Engineer: The target is an archaeal HxlR-like helix-turn-helix protein, with this sequence: MSVPAKRKVLSPQEYCPIRQTLSLLGKRWTILIIKEIYFSSHKKLAFNELRKKLGSASAKVLSERLKEMIDAGIIKRKAVNSEQKRVYYSLTPKGDDACHIIDEMKKYGLKWGGKETFDCDKVDCEFCINYSPKEVK

The starting minibinder is: NAILAYLARPRAARFAREQEREFGEDFVRDAIENALEIGREGYSPRTAFKIIMSPFEDDYPDFFASLDDQ

The predicted pose of the binder on its target:
Amino acid sequence: MSVPAKRKVLSPQEYCPIRQTLSLLGKRWTILIIKEIYFSSHKKLAFNELRKKLGSASAKVLSERLKEMIDAGIIKRKAVNSEQKRVYYSLTPKGDDACHIIDEMKKYGLKWGGKETFDCDKVDCEFCINYSPKEVK
Amino acid sequence: NAILAYLARPRAARFAREQEREFGEDFVRDAIENALEIGREGYSPRTAFKIIMSPFEDDYPDFFASLDDQ
């Protein structure tokens, strides 16, 4: 008598969609990388542009995170154009869908973080400046 | 500097020139600068370049295998 085909053994991350999502999106920098690419003016950023926007991400950690995000299908490398020969990272459709999560995180932060601290409910995140020196003419 | 000495090796120099042709000089310069940062954290040149180039691992499996053999 044959036994039923073996079921796939599921890890704790596979038992819960929220837990599975956090196995990558909960790692340091992942959500912020998605945010920065999504709100960039061309929907793509090079490695050192990401480092500047993240502020404190080491080259090692950012490289490792980008690799993991590519393997998970959240971002892709965009081909160099013939004139500038640059490597950029952009969101896949799977990565784009995470922006709904980012929107909710922003709403939560505005509600509980003090509206006197943040004024970005009037400005798209594309124009958000952590440090924005006054423009002088 | 150990990173720069590694890049003088014929195989590493050839790969760097191939990357310049495909991705441009700015890409290679940035990769070297970031590898230098990783090297200052105590990692060997081979490890530093494996980490920095790891987003490209699936595109260059023979190169990454050769790093383990060196």
């Amino acid at each position: 008598m044959s036994v039923p085909a073996k079921r796939k053994v599921l890890s704790p991350q596979e038992y819960c969609p929220i837990r599975q999502t956090l196995s990558l999106l909960g790692k340091r920098w992942t959500i912020l990388i998605i945010k920065e690419i999504y709100f960039s003016s061309h929907k793509k950023l090079a490695f050192n542009e990401l480092r500047k926007k993240l502020g404190s991400a080491s080259a090692k950690v950012l490289s490792e995170r980008l690799k993991e995000m590519i393997d998970a299908g959240i971002i892709k490398r965009k081909a160099v154009n013939s004139e500038q020969k640059r490597v950029y990272y952009s969101l896949t459709p799977k990565g784009d869908d995470a922006c709904h999560i980012i929107d909710e995180m922003k709403k939560y932060g505005l509600k509980w973080g003090g509206k006197e601290t943040f004024d970005c409910d009037k400005v798209d995140c594309e124009f958000c400046i952590n440090y924005s020196p006054k423009e002088v003419k | 500097n150990a990173i720069l000495a590694y890049l003088a090796r014929p195989r590493a120099a050839r790969f760097a020139r191939e990357q310049e042709r495909e991705f441009g000089e700015d890409f290679v310069r940035d990769a070297i600068e970031n590898a230098l940062e990783i090297g200052r954290e105590g990692y060997s040149p081979r490890t530093a370049f494996k980490i920095i180039m790891s987003p490209f691992e699936d595109d260059y499996p023979d190169f990454f295998a050769s790093l383990d053999d060196q």

Analyst: All structures and outcomes here come from computation, not from laboratory measurement.

Engineer: What does N1D+D30S do to the binder?

Analyst: It is predicted to bind more weakly. N1 has no lasting contact with the target, while D30, in helix 3, rests against and hydrogen-bonds to target N48. A shorter, uncharged serine might lose that link, but the variant cannot be placed reliably, and neither mutation is tested alone.

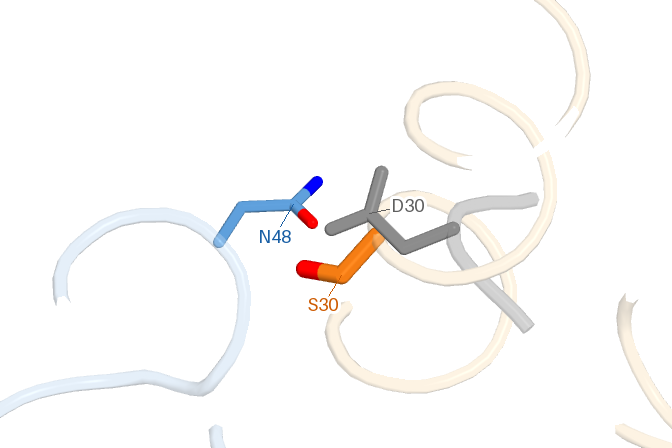
D30S near target N48, with the old side chain in gray, the new one in orange and the target in blue. Only one of the repeated predictions is pictured each time, with dashes for its possible hydrogen bonds; the text counts only contacts that most of the models share.

Engineer: How about S54W+P55W, in helix 4?

Analyst: That pair comes out behind in the prediction. S54 lies against target K67, and P55 grazes several target residues, including S63, I70 and Y89. The variant has no dependable binding position. Two adjacent tryptophans may be too bulky here, though either could be responsible.

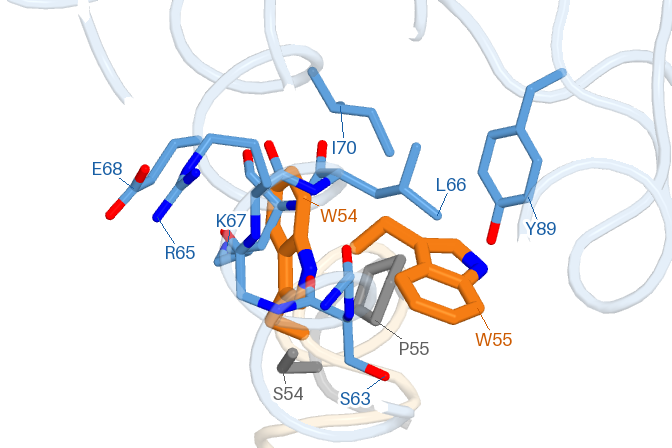
S54W+P55W laid onto the starting design's pose, among target residues including S63, E64, K67, I70 and Y89.

Engineer: And Y60N, in the loop after that helix?

Analyst: A weaker binder is expected, with its placement uncertain. Y60 makes no steady contact with the target, so the contacts don't explain the result.

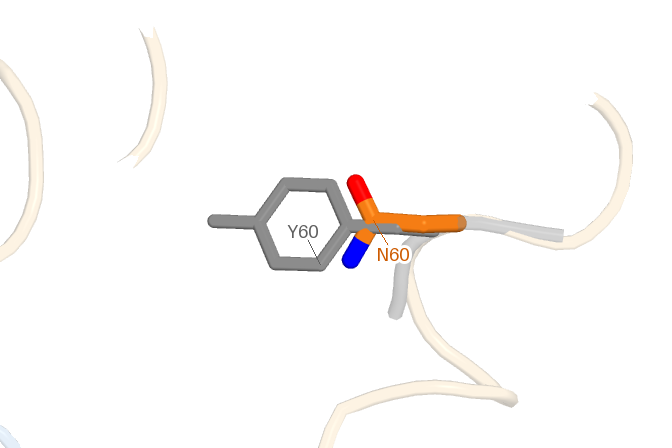
Y60N, with no target residue near enough to be drawn.

Engineer: What happens with E41S+I51H?

Analyst: The combination is predicted to be damaging. E41, in helix 3, only brushes target S58 and K60, whereas I51, in helix 4, packs against K60. A polar histidine may suit the lysine's hydrocarbon stem less well, but the variant's fit is unresolved and E41S could contribute.

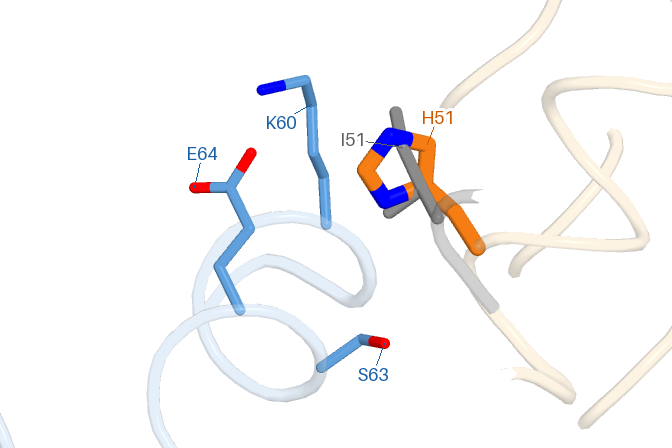
I51H beside target K60, S63 and E64.

Engineer: What about E37L, in helix 3?

Analyst: It is predicted to bind more weakly. E37 forms a salt bridge with target R51 and a hydrogen bond to the backbone of target A59. Leucine's side chain can do neither, which plausibly explains why no convincing complex emerges. The starting design remains the current lead.

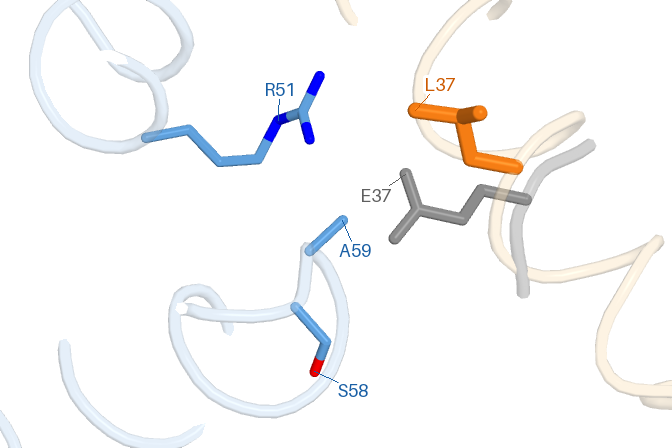
E37L with target R51, S58 and A59.

Engineer: How does S54L fare?

Analyst: It is expected to be a much stronger binder and becomes the current lead. Where serine touches only target K67, leucine packs against both K67 and E64. Those residues have charged tips but nonpolar stems, which leucine probably covers better. Nearby, target S63 gains a backbone hydrogen bond with binder I51 and a packing contact with binder P55, suggesting that helix 4 settles in more closely.

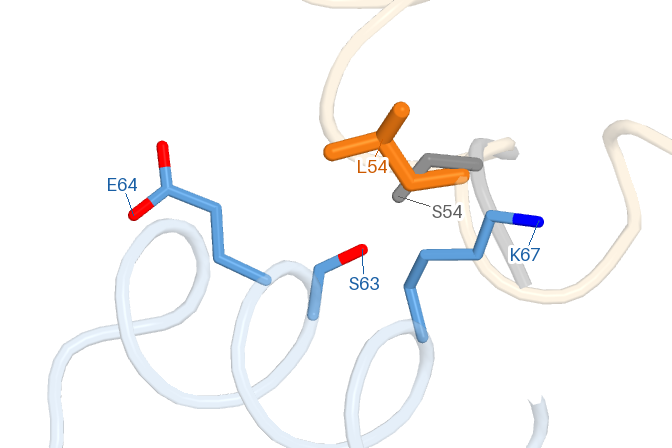
S54L with target S63, E64 and K67.

Engineer: With L54 in place, what does I51R+I52V do?

Analyst: It falls far behind in the prediction, with no trustworthy pose. In the current lead, I51 packs against target K60 and bonds to target S63 through the backbone, while I52 touches target F47. Arginine would put a positive charge near K60, and valine has less reach than isoleucine. Either could matter.

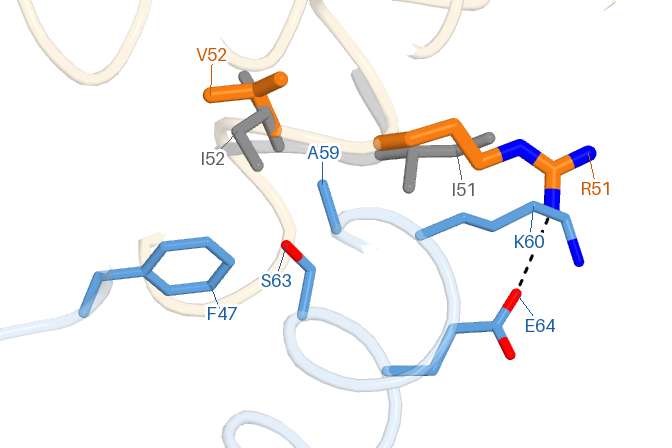
I51R+I52V with target F47, A59, K60, S63 and E64.

Engineer: And E57N, further along helix 4?

Analyst: Binding is predicted to weaken. E57 both lies along target K67 and forms a salt bridge with it. The shorter, neutral asparagine hardly reaches that lysine, so both length and negative charge may be useful here.

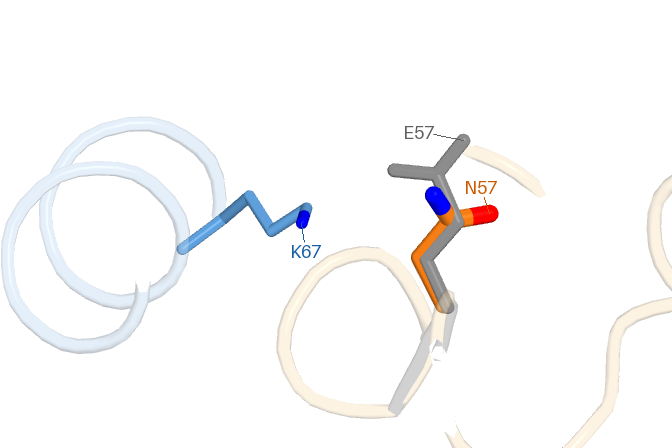
E57N beside target K67.

Engineer: What about its neighbor, with F56W?

Analyst: That variant comes out behind in the prediction. Both rings pack against R77 and V87, on the target's strand and adjoining loop. The larger indole finds no new partner, and the contacts alone don't show why it does worse.

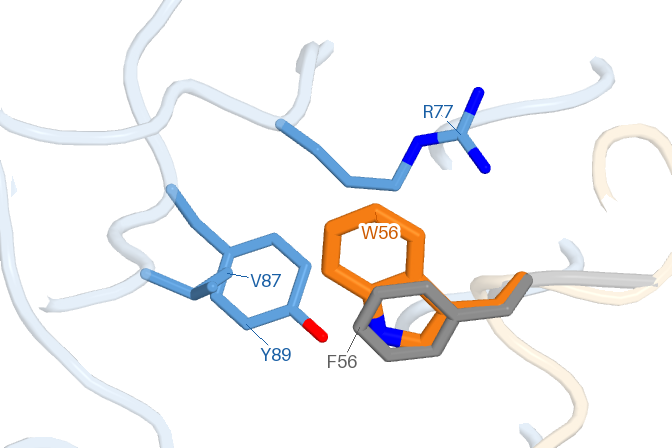
F56W with target R77, V87 and Y89.

Engineer: Back in helix 3, what does N34S do?

Analyst: It is predicted to be very damaging. N34 packs against target F47 and A59 while hydrogen-bonding to target N48 and R51. Its amide can both donate and accept hydrogen bonds, and serine is probably too short to serve all those partners. The prediction no longer settles on a binding position.

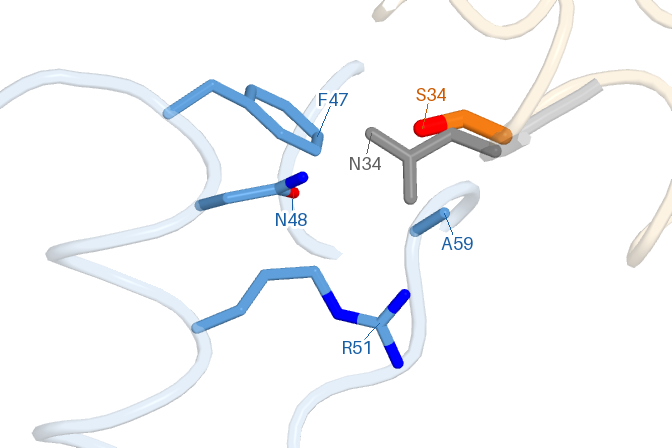
N34S laid onto the current lead's pose, with target F47, N48, R51 and A59.

Engineer: How about Q19M+F23Y, both in helix 2?

Analyst: The pair is predicted to bind more tightly, and both mutations join the current lead. Position 19 has no stable target contact before or after. Y23 keeps phenylalanine's packing against target A79 and V87 and adds a hydrogen bond to target R77, although binder P55 loses its packing on target S63. The new bond is a plausible cause, but this variant can't separate the two mutations.

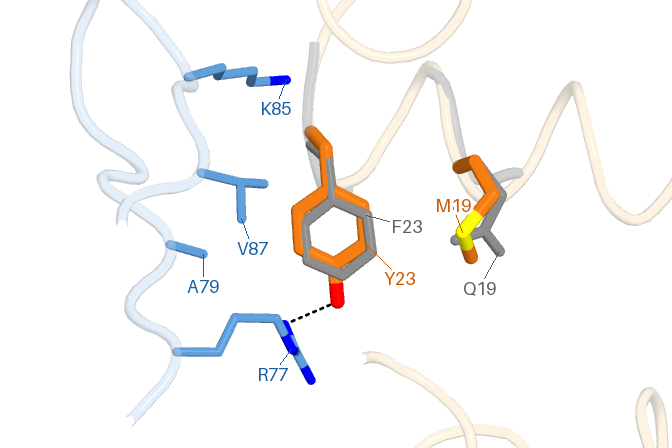
Q19M+F23Y with target R77, A79, K85 and V87.

Engineer: What follows from Y23P+I52N?

Analyst: A much weaker binder is expected, and it cannot be positioned with confidence. Proline removes the ring and hydroxyl that meet target A79, V87 and R77, and may distort helix 2. Asparagine puts a polar group where I52 packs against target F47, at a position that also makes a backbone hydrogen bond with target S63. Their shares of the loss are unknown.

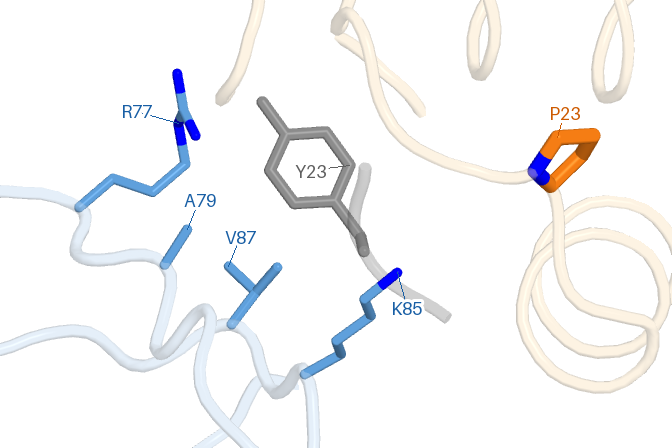
Y23P laid onto the current lead's pose, with target R77, A79, K85 and V87.

Engineer: And E22F+D58Y?

Analyst: It trails the current lead in the prediction. Position 22, in helix 2, only skims target K85 with either side chain. D58, in helix 4, forms a salt bridge with target K67 but sits near the like charge of target D71. Tyrosine hydrogen-bonds to K67 and packs against D71. Losing the salt bridge may cost more than easing the repulsion gains, though E22F could also be involved.

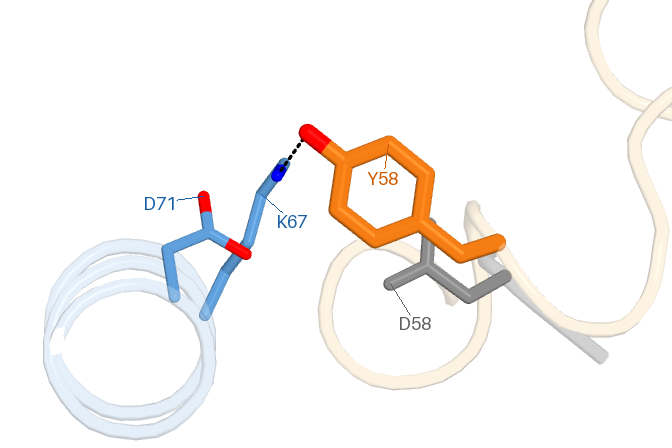
D58Y with target K67 and D71.

Engineer: What does F27T+F56W give?

Analyst: It is predicted to bind far more weakly. Position 27, in helix 3, still touches target V87, and position 56 still meets target R77 and V87. Elsewhere, binder P55 regains contact with target S63, but binder D58 loses its salt bridge to target K67. F56W alone was unfavorable in an earlier lead, and a small threonine covering less of V87 may add to the loss.

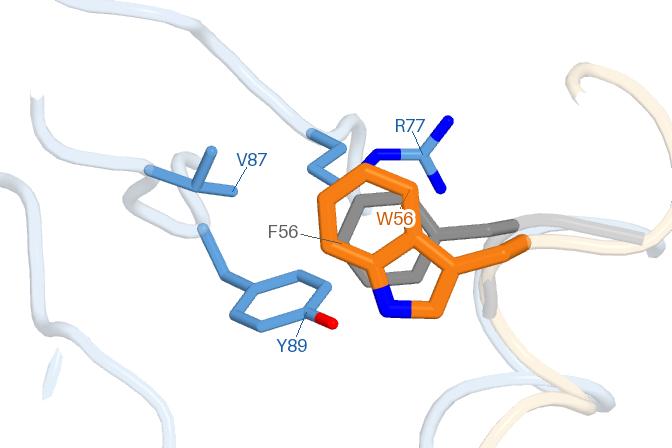
F56W, from the F27T+F56W variant, with target R77, V87 and Y89.

Engineer: How does L54F compare?

Analyst: It is expected to be a weaker binder. Phenylalanine packs against target E64 and K67, just as leucine does. Since the partners are unchanged, shape may be the difference, with a branched side chain fitting their stems better than a flat ring.

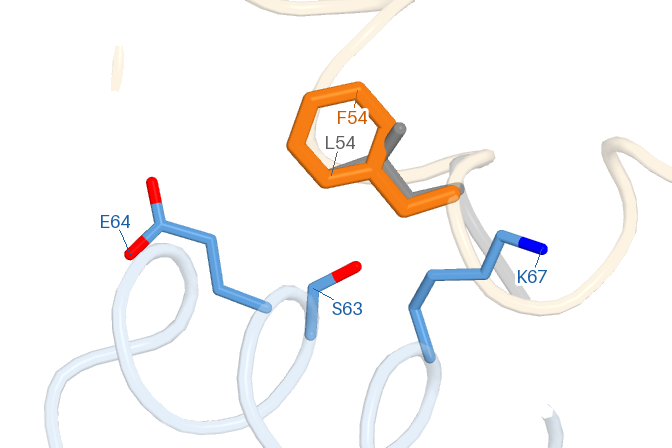
L54F with target S63, E64 and K67.

Engineer: What about I38V+T47D?

Analyst: That pair is predicted to be advantageous, and both mutations carry forward into the current lead. In helix 3, V38 keeps isoleucine's contact with target K60 but gives up target A59, and binder I52 shifts from target F47 to A59. Position 47 of the binder, in helix 4, stays without a steady contact. Repacking may help, as may extra negative charge toward a site rich in lysine and arginine, but neither mutation can be credited alone.

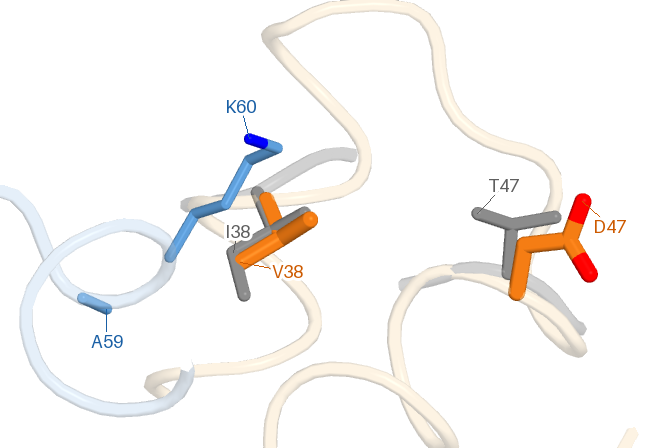
I38V+T47D with target A59 and K60.

Engineer: What happens with Y23F?

Analyst: This reversal comes out behind in the prediction. The ring still packs against target V87 and binder P55 picks up target S63 again, but the hydrogen bond to target R77 disappears. Only the hydroxyl is removed, which supports its role in the earlier gain from Q19M+F23Y.

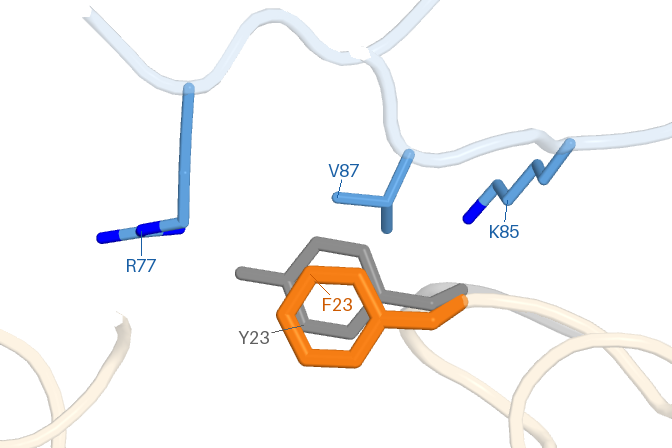
Y23F with target R77, K85 and V87.

Engineer: And E37I+L54A?

Analyst: It is predicted to bind much more weakly. I37 scarcely touches target R51, losing both that salt bridge and the hydrogen bond to target A59. A54 keeps contact with target K67 but no longer reaches target E64. Both losses agree with earlier variants at these positions, though their contributions can't be separated.

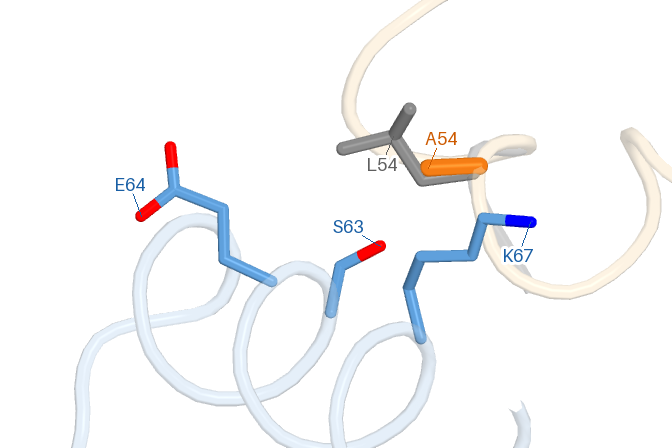
L54A, from the E37I+L54A variant, with target S63, E64 and K67.

Engineer: Which design is best overall?

Analyst: The one carrying Q19M+F23Y+I38V+T47D+S54L. It is predicted to bind much more tightly than the start, with a confidently modelled interface. Its sequence is: NAILAYLARPRAARFAREMEREYGEDFVRDAIENALEVGREGYSPRDAFKIIMLPFEDDYPDFFASLDDQ

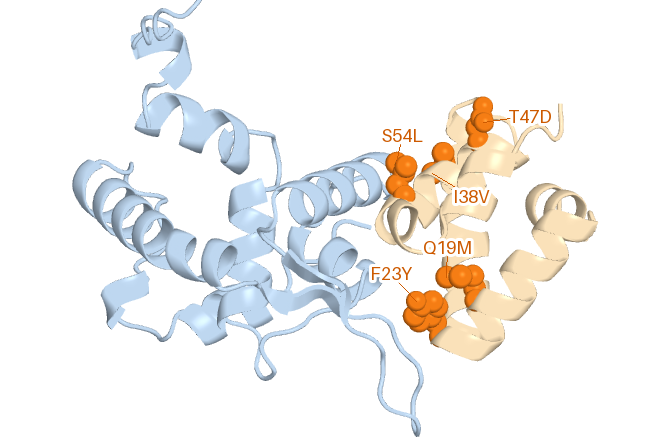
The whole final complex, with the target in pale blue, the binder in pale orange and the side chains that differ from the start as orange spheres.

Engineer: So what does this target want from a binder?

Analyst: The predictions favor nonpolar packing along the target's long charged side chains, with polar partners for their tips. In binder helix 4, that means a medium, branched residue at position 54: leucine against target E64 and K67 gives the one large gain. Acidic E57 and D58 pair with target K67, and D59 with target R77. Binder I51, V38 and Y43 cover target K60, while I51 and I52 make backbone hydrogen bonds with target S63.

In helix 3, the predictions favor asparagine at 34 for target N48 and R51, and glutamate at 37 for target R51 and the A59 backbone. Around target V87 they favor aromatic rings: phenylalanine at binder positions 27 and 56, and tyrosine at 23, whose hydroxyl reaches target R77.

They argue against shortening N34, making position 37 nonpolar, removing the charge at 57, or putting larger rings at 54 or 56. Small residues at 54 also look less suitable than leucine. Polar or positive residues at 51 and 52, proline at 23 and threonine at 27 deserve caution, though they appear only alongside other mutations.